Student: A lone arginine sits among the acidic and nonpolar side chains of this helical site, on a metal-dependent transcriptional regulator from Natrialbaceae. What is the nanobody's predicted hold on it?

The target is MTDASQYLLVCYLAAEDGAESVSPGYVADELDRSPAVATETLQRLAEEGYLTYEPYDGATLTASGRETAAELYESYAVLATFFRDILELEDPEREAMALAGSVSTLVTERVADTLLETEDADSVDVPARQSTTENR

The starting nanobody is QVQLQESGGGLVQPGGSLRLSCAASGSDWLALGTGWYRQDPGKGRELVALIRLSGRLKYAGSVKGRFTISRDNAKNTVYLEMSSLKPEDTAVYYCNALRVDKDLNLASFWGQGTQVTVSS

Backbone model:
Amino acid sequence: MTDASQYLLVCYLAAEDGAESVSPGYVADELDRSPAVATETLQRLAEEGYLTYEPYDGATLTASGRETAAELYESYAVLATFFRDILELEDPEREAMALAGSVSTLVTERVADTLLETEDADSVDVPARQSTTENR
Amino acid sequence: QVQLQESGGGLVQPGGSLRLSCAASGSDWLALGTGWYRQDPGKGRELVALIRLSGRLKYAGSVKGRFTISRDNAKNTVYLEMSSLKPEDTAVYYCNALRVDKDLNLASFWGQGTQVTVSS
Repeated sequence: MTDASQYLLVCYLAAEDGAESVSPGYVADELDRSPAVATETLQRLAEEGYLTYEPYDGATLTASGRETAAELYESYAVLATFFRDILELEDPEREAMALAGSVSTLVTERVADTLLETEDADSVDVPARQSTTENR
Repeated sequence: QVQLQESGGGLVQPGGSLRLSCAASGSDWLALGTGWYRQDPGKGRELVALIRLSGRLKYAGSVKGRFTISRDNAKNTVYLEMSSLKPEDTAVYYCNALRVDKDLNLASFWGQGTQVTVSS
């Protein structure tokens, strides 16, 4: 579910920045949700085993939750980079977060290929025959 | 900062085999692609093999069927298994990786190169 994916990503990104846990208020602010909705969603994700949730300690990803969030992060990072560097969007991270859990592996891979083609690896592109004719 | 170290080069007879390694050290974020390139003196670098984030592979036509690229994510290492080596494969082999760091910056990194010489 896309909404659940956004919560897991917020927890993951905070942990990568050194946070030991995240509060419902922090998540609500990051995702533009009410604190009540954020608390309810964190509790549900805890019941499902993706995180632990304590009222004063906040939410912390479990091993299972971290594994899922890491997979979501892969797509998020590719998309955010594409939105920033190729599409030059004003808020590329917000756009990538909005798509969390909704983008297939194939789409992520093709976006990553596009990034490869625009960097130094692009200078080694081998499909030059496509640029000459369609009749090969 | 990410550092790439190639190893495994050397002198081998025609028909022989070598395994090149490209070990990444430092903070590993997200590698969009890691590849092997080779260069003759006075010429530009040419792609030999590429492994993408997806695991999809690309090979230069001249090495297809003889070279195999693979990745060990646990060791942050990319390998090039070279077999049926020919004198034409003699070159300095370089590892290159395109990475996305935690600030979402794209950065391309090159190793220092490893010499492969195929001669009798």

Tutor: That arginine is the target's Arg84, numbering each chain sequentially, and it hydrogen-bonds to the backbone of the nanobody's CDR3. Leucines in CDR1 and CDR3 lie against the helices, while CDR2 arginines pair with target Asp113. All structures and binding effects here come from computer models, not measurements. Mutations are always in the nanobody, and each design is compared with the baseline, the best so far.

Student: How would Arg56Ile with Leu106Phe change the interaction?

Tutor: It is predicted to weaken it greatly. In the baseline, CDR2's Arg56 forms a salt bridge with target Asp113, and CDR3's Leu106 rests on target Thr81. The variant has no reliable pose, so neither mutation can be singled out.

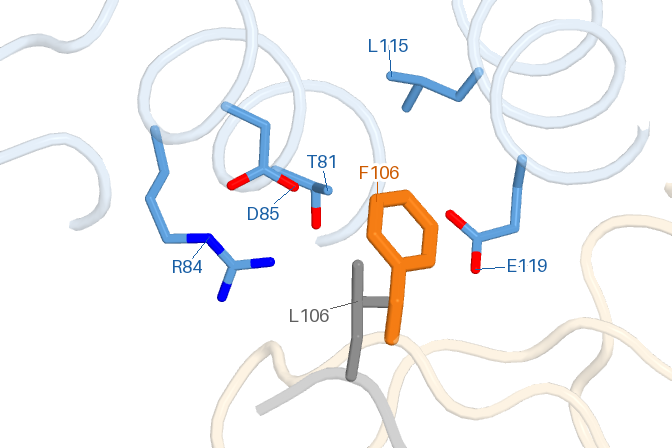
Leu106Phe near target Thr81, Leu115 and Glu119, with the old side chain gray, the new one orange and target residues blue. These views use one predicted model apiece and draw its polar contacts as dashes; the text counts only contacts that most of the models share.

Student: Any binding benefit from Ser54Ile and Leu98Ala?

Tutor: None, they are a predicted liability. Ser54 in CDR2 touches target Glu109, and Leu98 in CDR3 covers target Leu116 and Glu119. Alanine may give up useful nonpolar contact, though the new pose is too uncertain to tell.

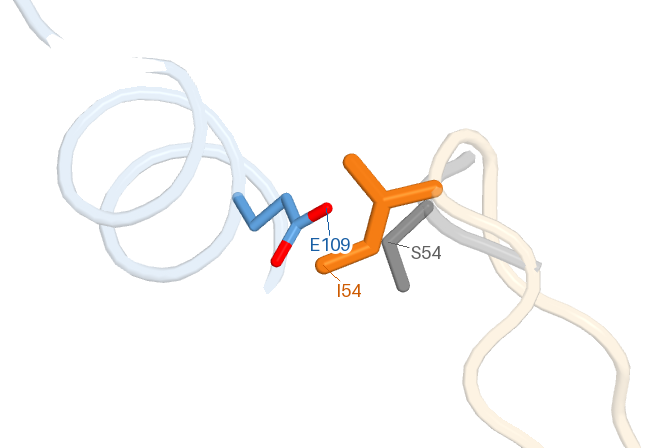
Ser54Ile beside target Glu109, with the variant overlaid on the baseline's pose.

Student: What verdict would you give Leu53Tyr with Arg56Leu?

Tutor: Favourable; predicted binding goes up, and this becomes the baseline. Leu53 in CDR2 only leaned on target Glu74. Tyrosine hydrogen-bonds to it and lies against target Thr108, Glu109 and Ala112, plausibly because a ring with a hydroxyl suits this partly polar patch. Leu56 has no lasting contact, giving up the Asp113 bridge but also ending a like-charge approach to target Arg110. The pose shifts, and either mutation could contribute.

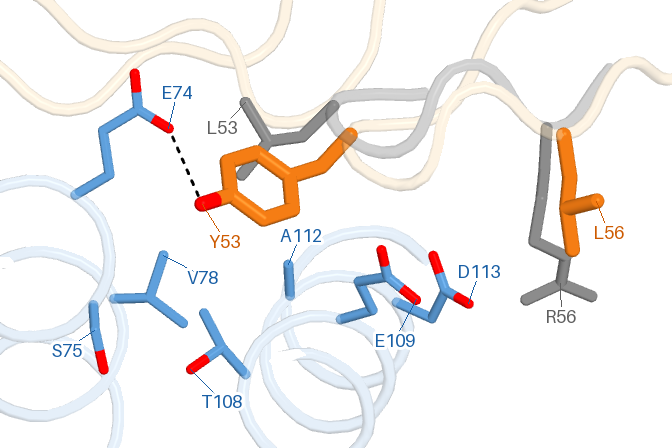
Leu53Tyr and Arg56Leu with target Glu74, Thr108, Glu109, Ala112 and Asp113.

Student: How would Asp103Ser affect the interaction?

Tutor: It likely wouldn't change it in the model, so the baseline stays. Either side chain at this CDR3 position only grazes target Arg84. The nanobody's Lys102 trades a salt bridge with target Asp17 for contact with target Glu16.

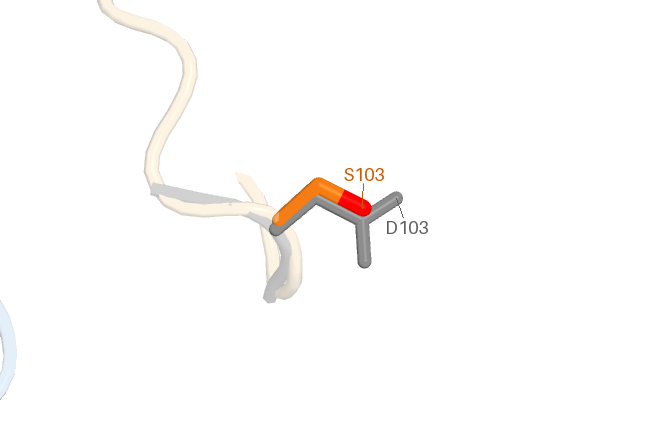
Asp103Ser, with no target residue close enough to draw.

Student: Any benefit from Lys58Glu, Asp103Ser, Leu104Phe and Ala107Val together?

Tutor: Yes, a predicted benefit, and all four are carried forward. Leu104 in CDR3 touched target Ala77 and Glu93. Phenylalanine also reaches target Tyr76, Ala80 and Thr81, and adds a backbone hydrogen bond to Thr81. The ring probably fills this patch better, although it isn't tested alone. Positions 58 and 107 have no stable contact, and Ser103 was neutral by itself. As the pose adjusts, the nanobody's Arg52 gains a salt bridge with target Glu117, and its Asn105 a hydrogen bond to target Arg84.

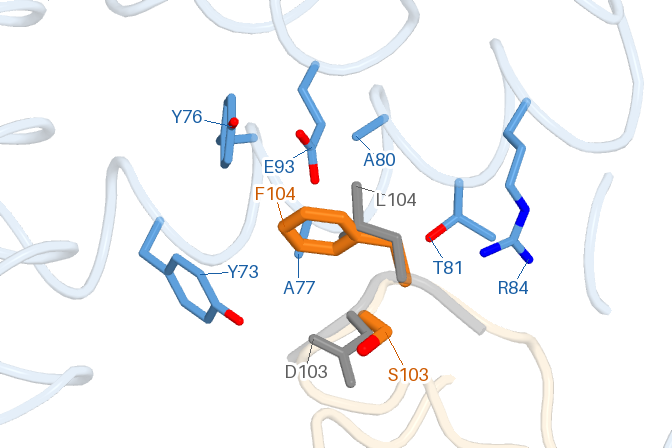
Leu104Phe and Asp103Ser with target Tyr76, Ala77, Ala80, Thr81, Arg84 and Glu93.

Student: Your verdict on Leu32Ile with Arg52Lys?

Tutor: Unfavourable; computed binding goes down. Arg52 bridged target Asp113 and Glu117 while lying on target Leu116. Lysine loses those contacts and ends up near the like-charged target Arg129. Arginine's broad, forked tip may be better at engaging both acids. However, CDR1's position 32 also moves, from target Leu115 to Ala112 and Leu116, so it may share the cost.

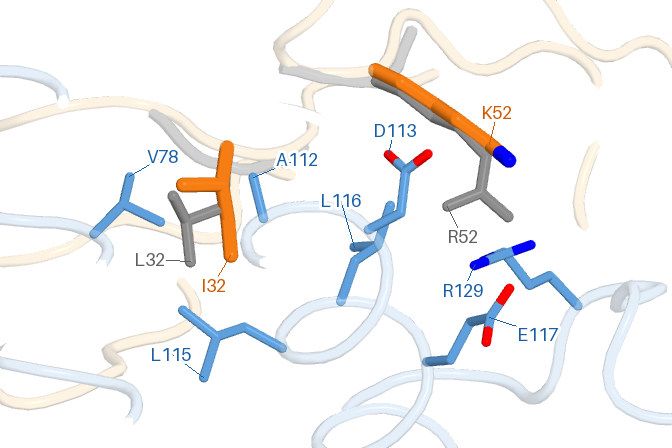
Arg52Lys and Leu32Ile with target Ala112, Asp113, Leu115, Leu116, Glu117 and Arg129.

Student: What would Tyr53Arg, Leu98Phe, Asn105Asp and Leu106Ile do to the interaction?

Tutor: They are expected to weaken it sharply. They replace the tyrosine bonded to target Glu74, the asparagine bonded to target Arg84, and the leucines covering target Leu115 and Leu116. Arginine and aspartate look like good charge matches, yet no dependable pose emerges to show what goes wrong.

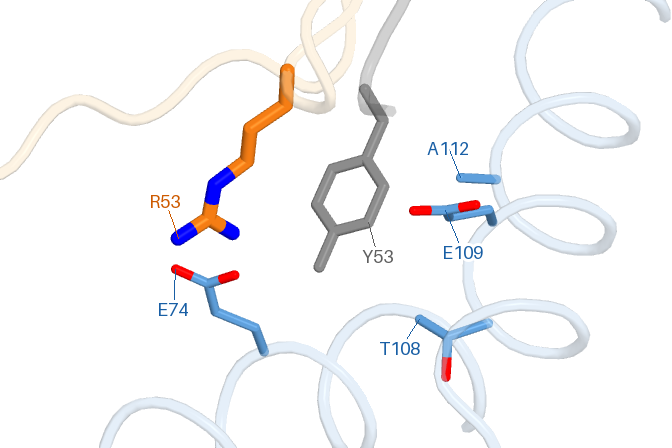
Tyr53Arg overlaid on the baseline's pose, near target Glu74, Thr108, Glu109 and Ala112.

Student: Any benefit from Tyr53Asn and Ser54Arg?

Tutor: None, the predicted loss is large. Asparagine can hydrogen-bond but is probably too short to span from target Glu74 to Ala112 as tyrosine does. Arginine also adds bulk where serine met target Glu109. With the pose unresolved, these remain guesses.

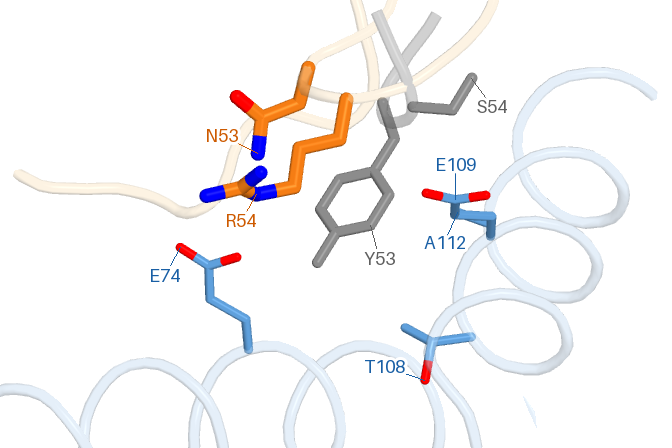
Tyr53Asn and Ser54Arg overlaid on the baseline's pose, near target Glu74, Thr108, Glu109 and Ala112.

Student: How do you judge Leu30Lys, Leu50Met, Leu98Ala and Val107Ile?

Tutor: Very unfavourable; predicted binding drops steeply. Leu30 in CDR1 rested on target Glu74, and Leu98 on target Leu116 and Glu119, while positions 50 and 107 had little or no contact. The model can't place this variant. Both designs containing Leu98Ala lose ground, which is suggestive without isolating it.

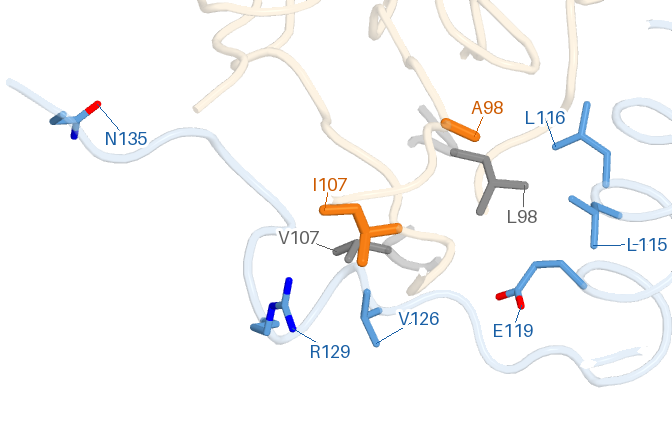
Leu98Ala and Val107Ile with target Leu115, Leu116 and Glu119.

Student: How would Arg99Met change the interaction?

Tutor: It is predicted to strengthen it, so Met99 joins the baseline. Neither side chain at this CDR3 position keeps a contact with the target. The pose shifts, but the contacts don't explain the gain.

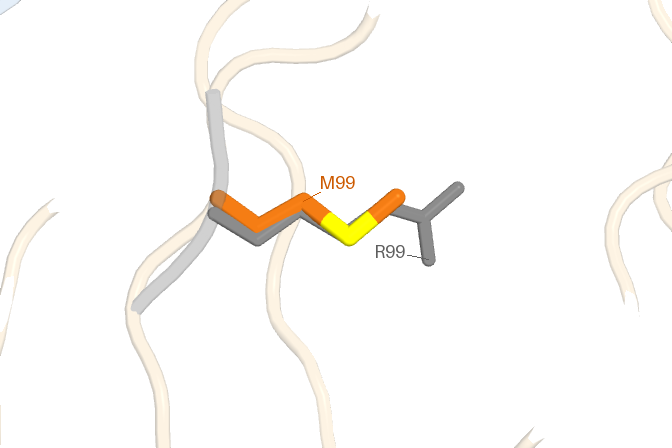
Arg99Met, with no target residue near enough to show.

Student: Is there a benefit from Tyr53Leu with Asn105Arg?

Tutor: No, the pair is a major predicted liability. The nanobody adopts a different pose. Leu53 touches target Glu71, Glu74 and Thr105, with a backbone bond to Glu109, but lacks tyrosine's hydrogen bond to Glu74. Position 105 leaves target Arg84 for a salt bridge with target Glu119. Perhaps the tyrosine helps hold the earlier orientation.

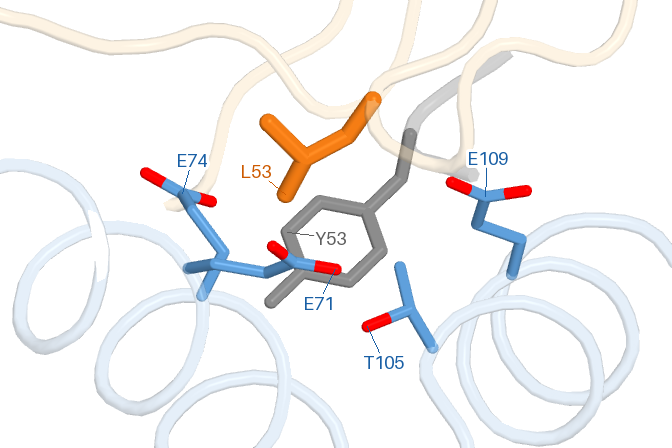
Tyr53Leu with target Glu71, Glu74, Thr105 and Glu109, the old binder overlaid on the new pose.

Student: What is the verdict on Leu32Phe with Leu98Phe?

Tutor: Strongly unfavourable; modelled binding falls a long way. Phe32 keeps target Leu115 and adds Val78 and Ala112, while Phe98 keeps target Leu116 and swaps Glu119 for Ala121. But the nanobody's Arg52 loses its bridge to target Asp113, and its Phe104 loses the backbone bond to target Thr81. The larger rings may push the nanobody out of register.

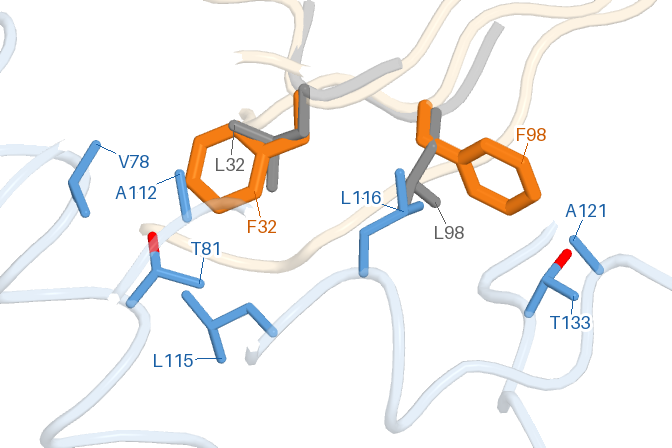
Leu32Phe and Leu98Phe with target Val78, Ala112, Leu115, Leu116 and Ala121.

Student: How would Leu30Phe and Val100Met alter the interaction?

Tutor: They would weaken it greatly, by prediction. Phe30 extends beyond target Glu74 to Ala77 and Val78. In CDR3, Met100 presses on target Ala77 and Thr81, which valine only brushed. Meanwhile, the hydrogen bonds from the nanobody's Phe104 and Asn105 to target Thr81 and Arg84 disappear, suggesting that the added bulk displaces CDR3.

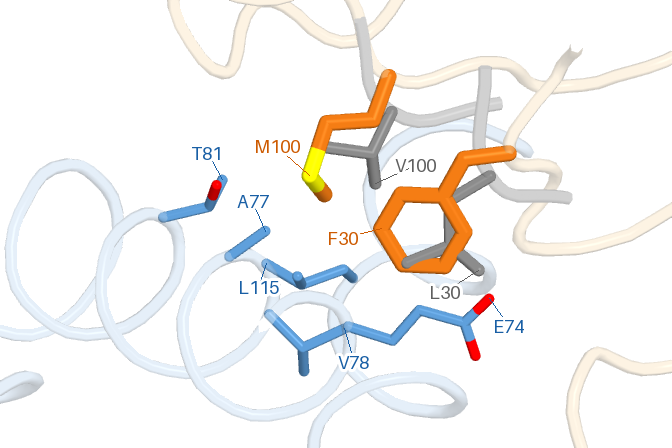
Leu30Phe and Val100Met with target Glu74, Ala77, Val78 and Thr81.

Student: Any binding benefit from Leu30Arg?

Tutor: None, it is a predicted liability. Arginine forms a salt bridge with target Glu74, where leucine simply lay against it, and the pose shifts. An exposed salt bridge may not repay the cost of shedding water and losing leucine's fit. With lysine and phenylalanine also in weaker designs, a moderate nonpolar side chain seems to suit this spot.

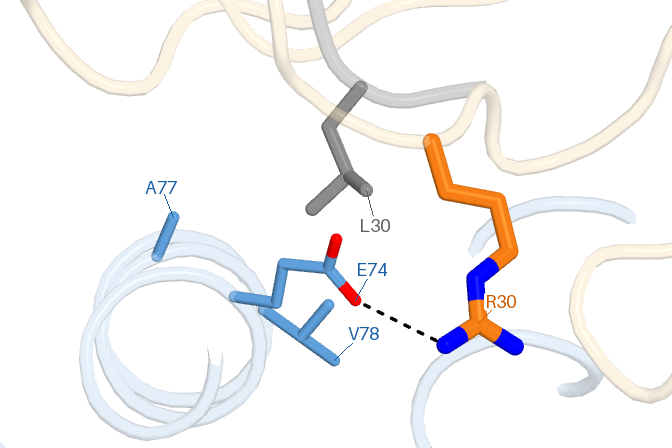
Leu30Arg with target Glu74, Ala77 and Val78.

Student: What verdict for Glu58Asn with Asn105Arg?

Tutor: Favourable; predicted binding rises, and both enter the baseline. Position 58 in CDR2 has no regular contact either way. Arg105 gives up asparagine's hydrogen bond and lies against target Arg84 despite their like charges. Arginines can stack, and removing a glutamate may help against an acidic target, but the contacts establish neither explanation. Since Arg105 is tolerated here, Tyr53Leu is the likelier cause of that earlier loss.

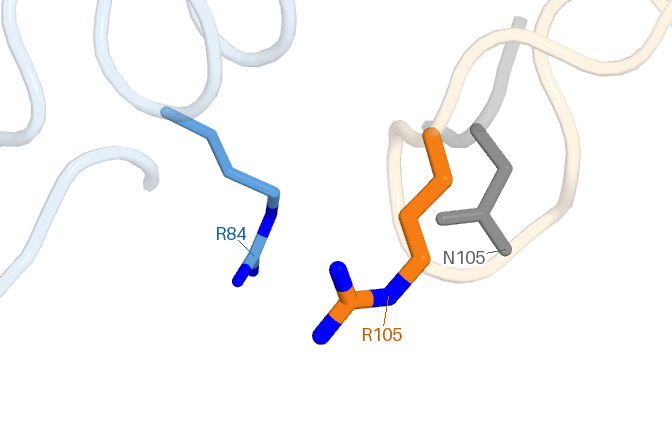
Asn105Arg beside target Arg84.

Student: How would Tyr53Arg, Ser54Gly, Leu98Phe and Lys102Glu change the interaction?

Tutor: They are predicted to weaken it severely, leaving no trustworthy pose. The tyrosine on target Glu74, the serine on target Glu109 and the leucine on target Leu116 all go, and Glu102 puts an acid where lysine skimmed target Glu16. Their separate effects are unknown.

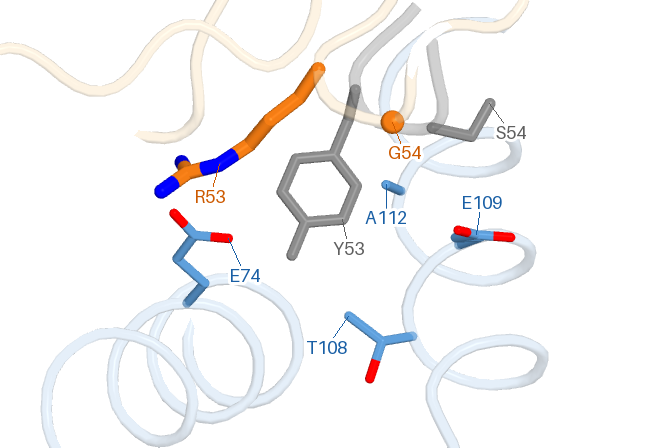
Tyr53Arg and Ser54Gly overlaid on the baseline's pose, near target Glu74, Thr108, Glu109 and Ala112.

Student: Any benefit from Gly33Arg, Ser54Gly, Phe104Trp and Leu106Tyr?

Tutor: None, they carry a heavy predicted penalty. There are new bonds to the target: CDR1's Arg33 with Glu117, the Gly54 backbone with Asp113, Trp104 with Glu93, and Tyr106 with Asp85 and the Leu116 backbone. But position 104 loses its backbone bond to target Thr81, positions 32 and 106 leave target Leu115, and the nanobody's Arg52 no longer bridges target Asp113. The new polar contacts apparently don't make up for the disturbed fit.

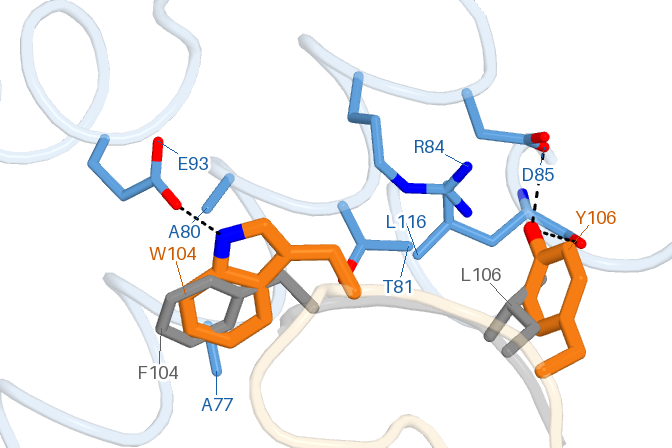
Phe104Trp and Leu106Tyr with target Ala77, Ala80, Thr81, Arg84, Asp85, Glu93 and Leu116.

Student: Which design is best overall?

Tutor: The one carrying Leu53Tyr, Arg56Leu, Lys58Asn, Arg99Met, Asp103Ser, Leu104Phe, Asn105Arg and Ala107Val. It is predicted to bind far better than the start, with a confidently modelled interface.

Its sequence is QVQLQESGGGLVQPGGSLRLSCAASGSDWLALGTGWYRQDPGKGRELVALIRYSGLLNYAGSVKGRFTISRDNAKNTVYLEMSSLKPEDTAVYYCNALMVDKSFRLVSFWGQGTQVTVSS

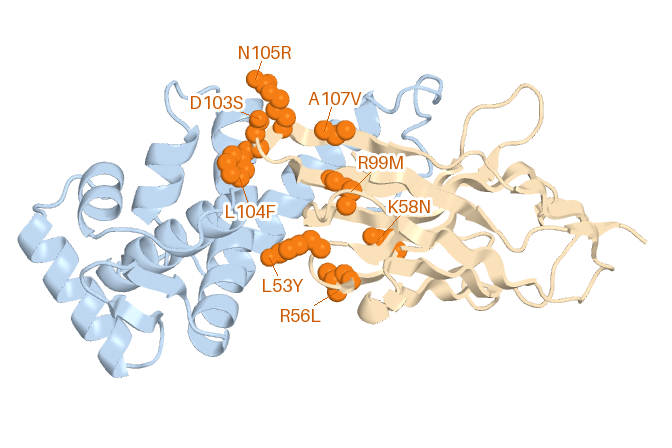
The final complex, with the target pale blue, the binder pale orange and side chains that differ from the start as orange spheres.

Student: So what does this target want from a binder?

Tutor: The predictions favor two aromatic anchors. The nanobody's Tyr53 hydrogen-bonds to target Glu74 and covers Thr108, Glu109 and Ala112. Its Phe104 lies across target Tyr73, Tyr76, Ala77, Ala80 and Glu93, with a backbone bond to Thr81. They also favor Arg52 bridging target Asp113 and Glu117, a small serine at 54, and leucines at 30, 32, 98 and 106 against target Glu74, Leu115, Leu116 and Glu119. The nanobody's Ser103 backbone and Arg105 meet target Arg84, and its framework Tyr37 bonds to target Asp120.

The models argue against replacing Tyr53, enlarging those leucines, or adding a charge just because an opposite one is nearby. Most of that evidence comes from combined mutations, but extra contacts repeatedly accompany weaker predicted binding when the established ones are disturbed.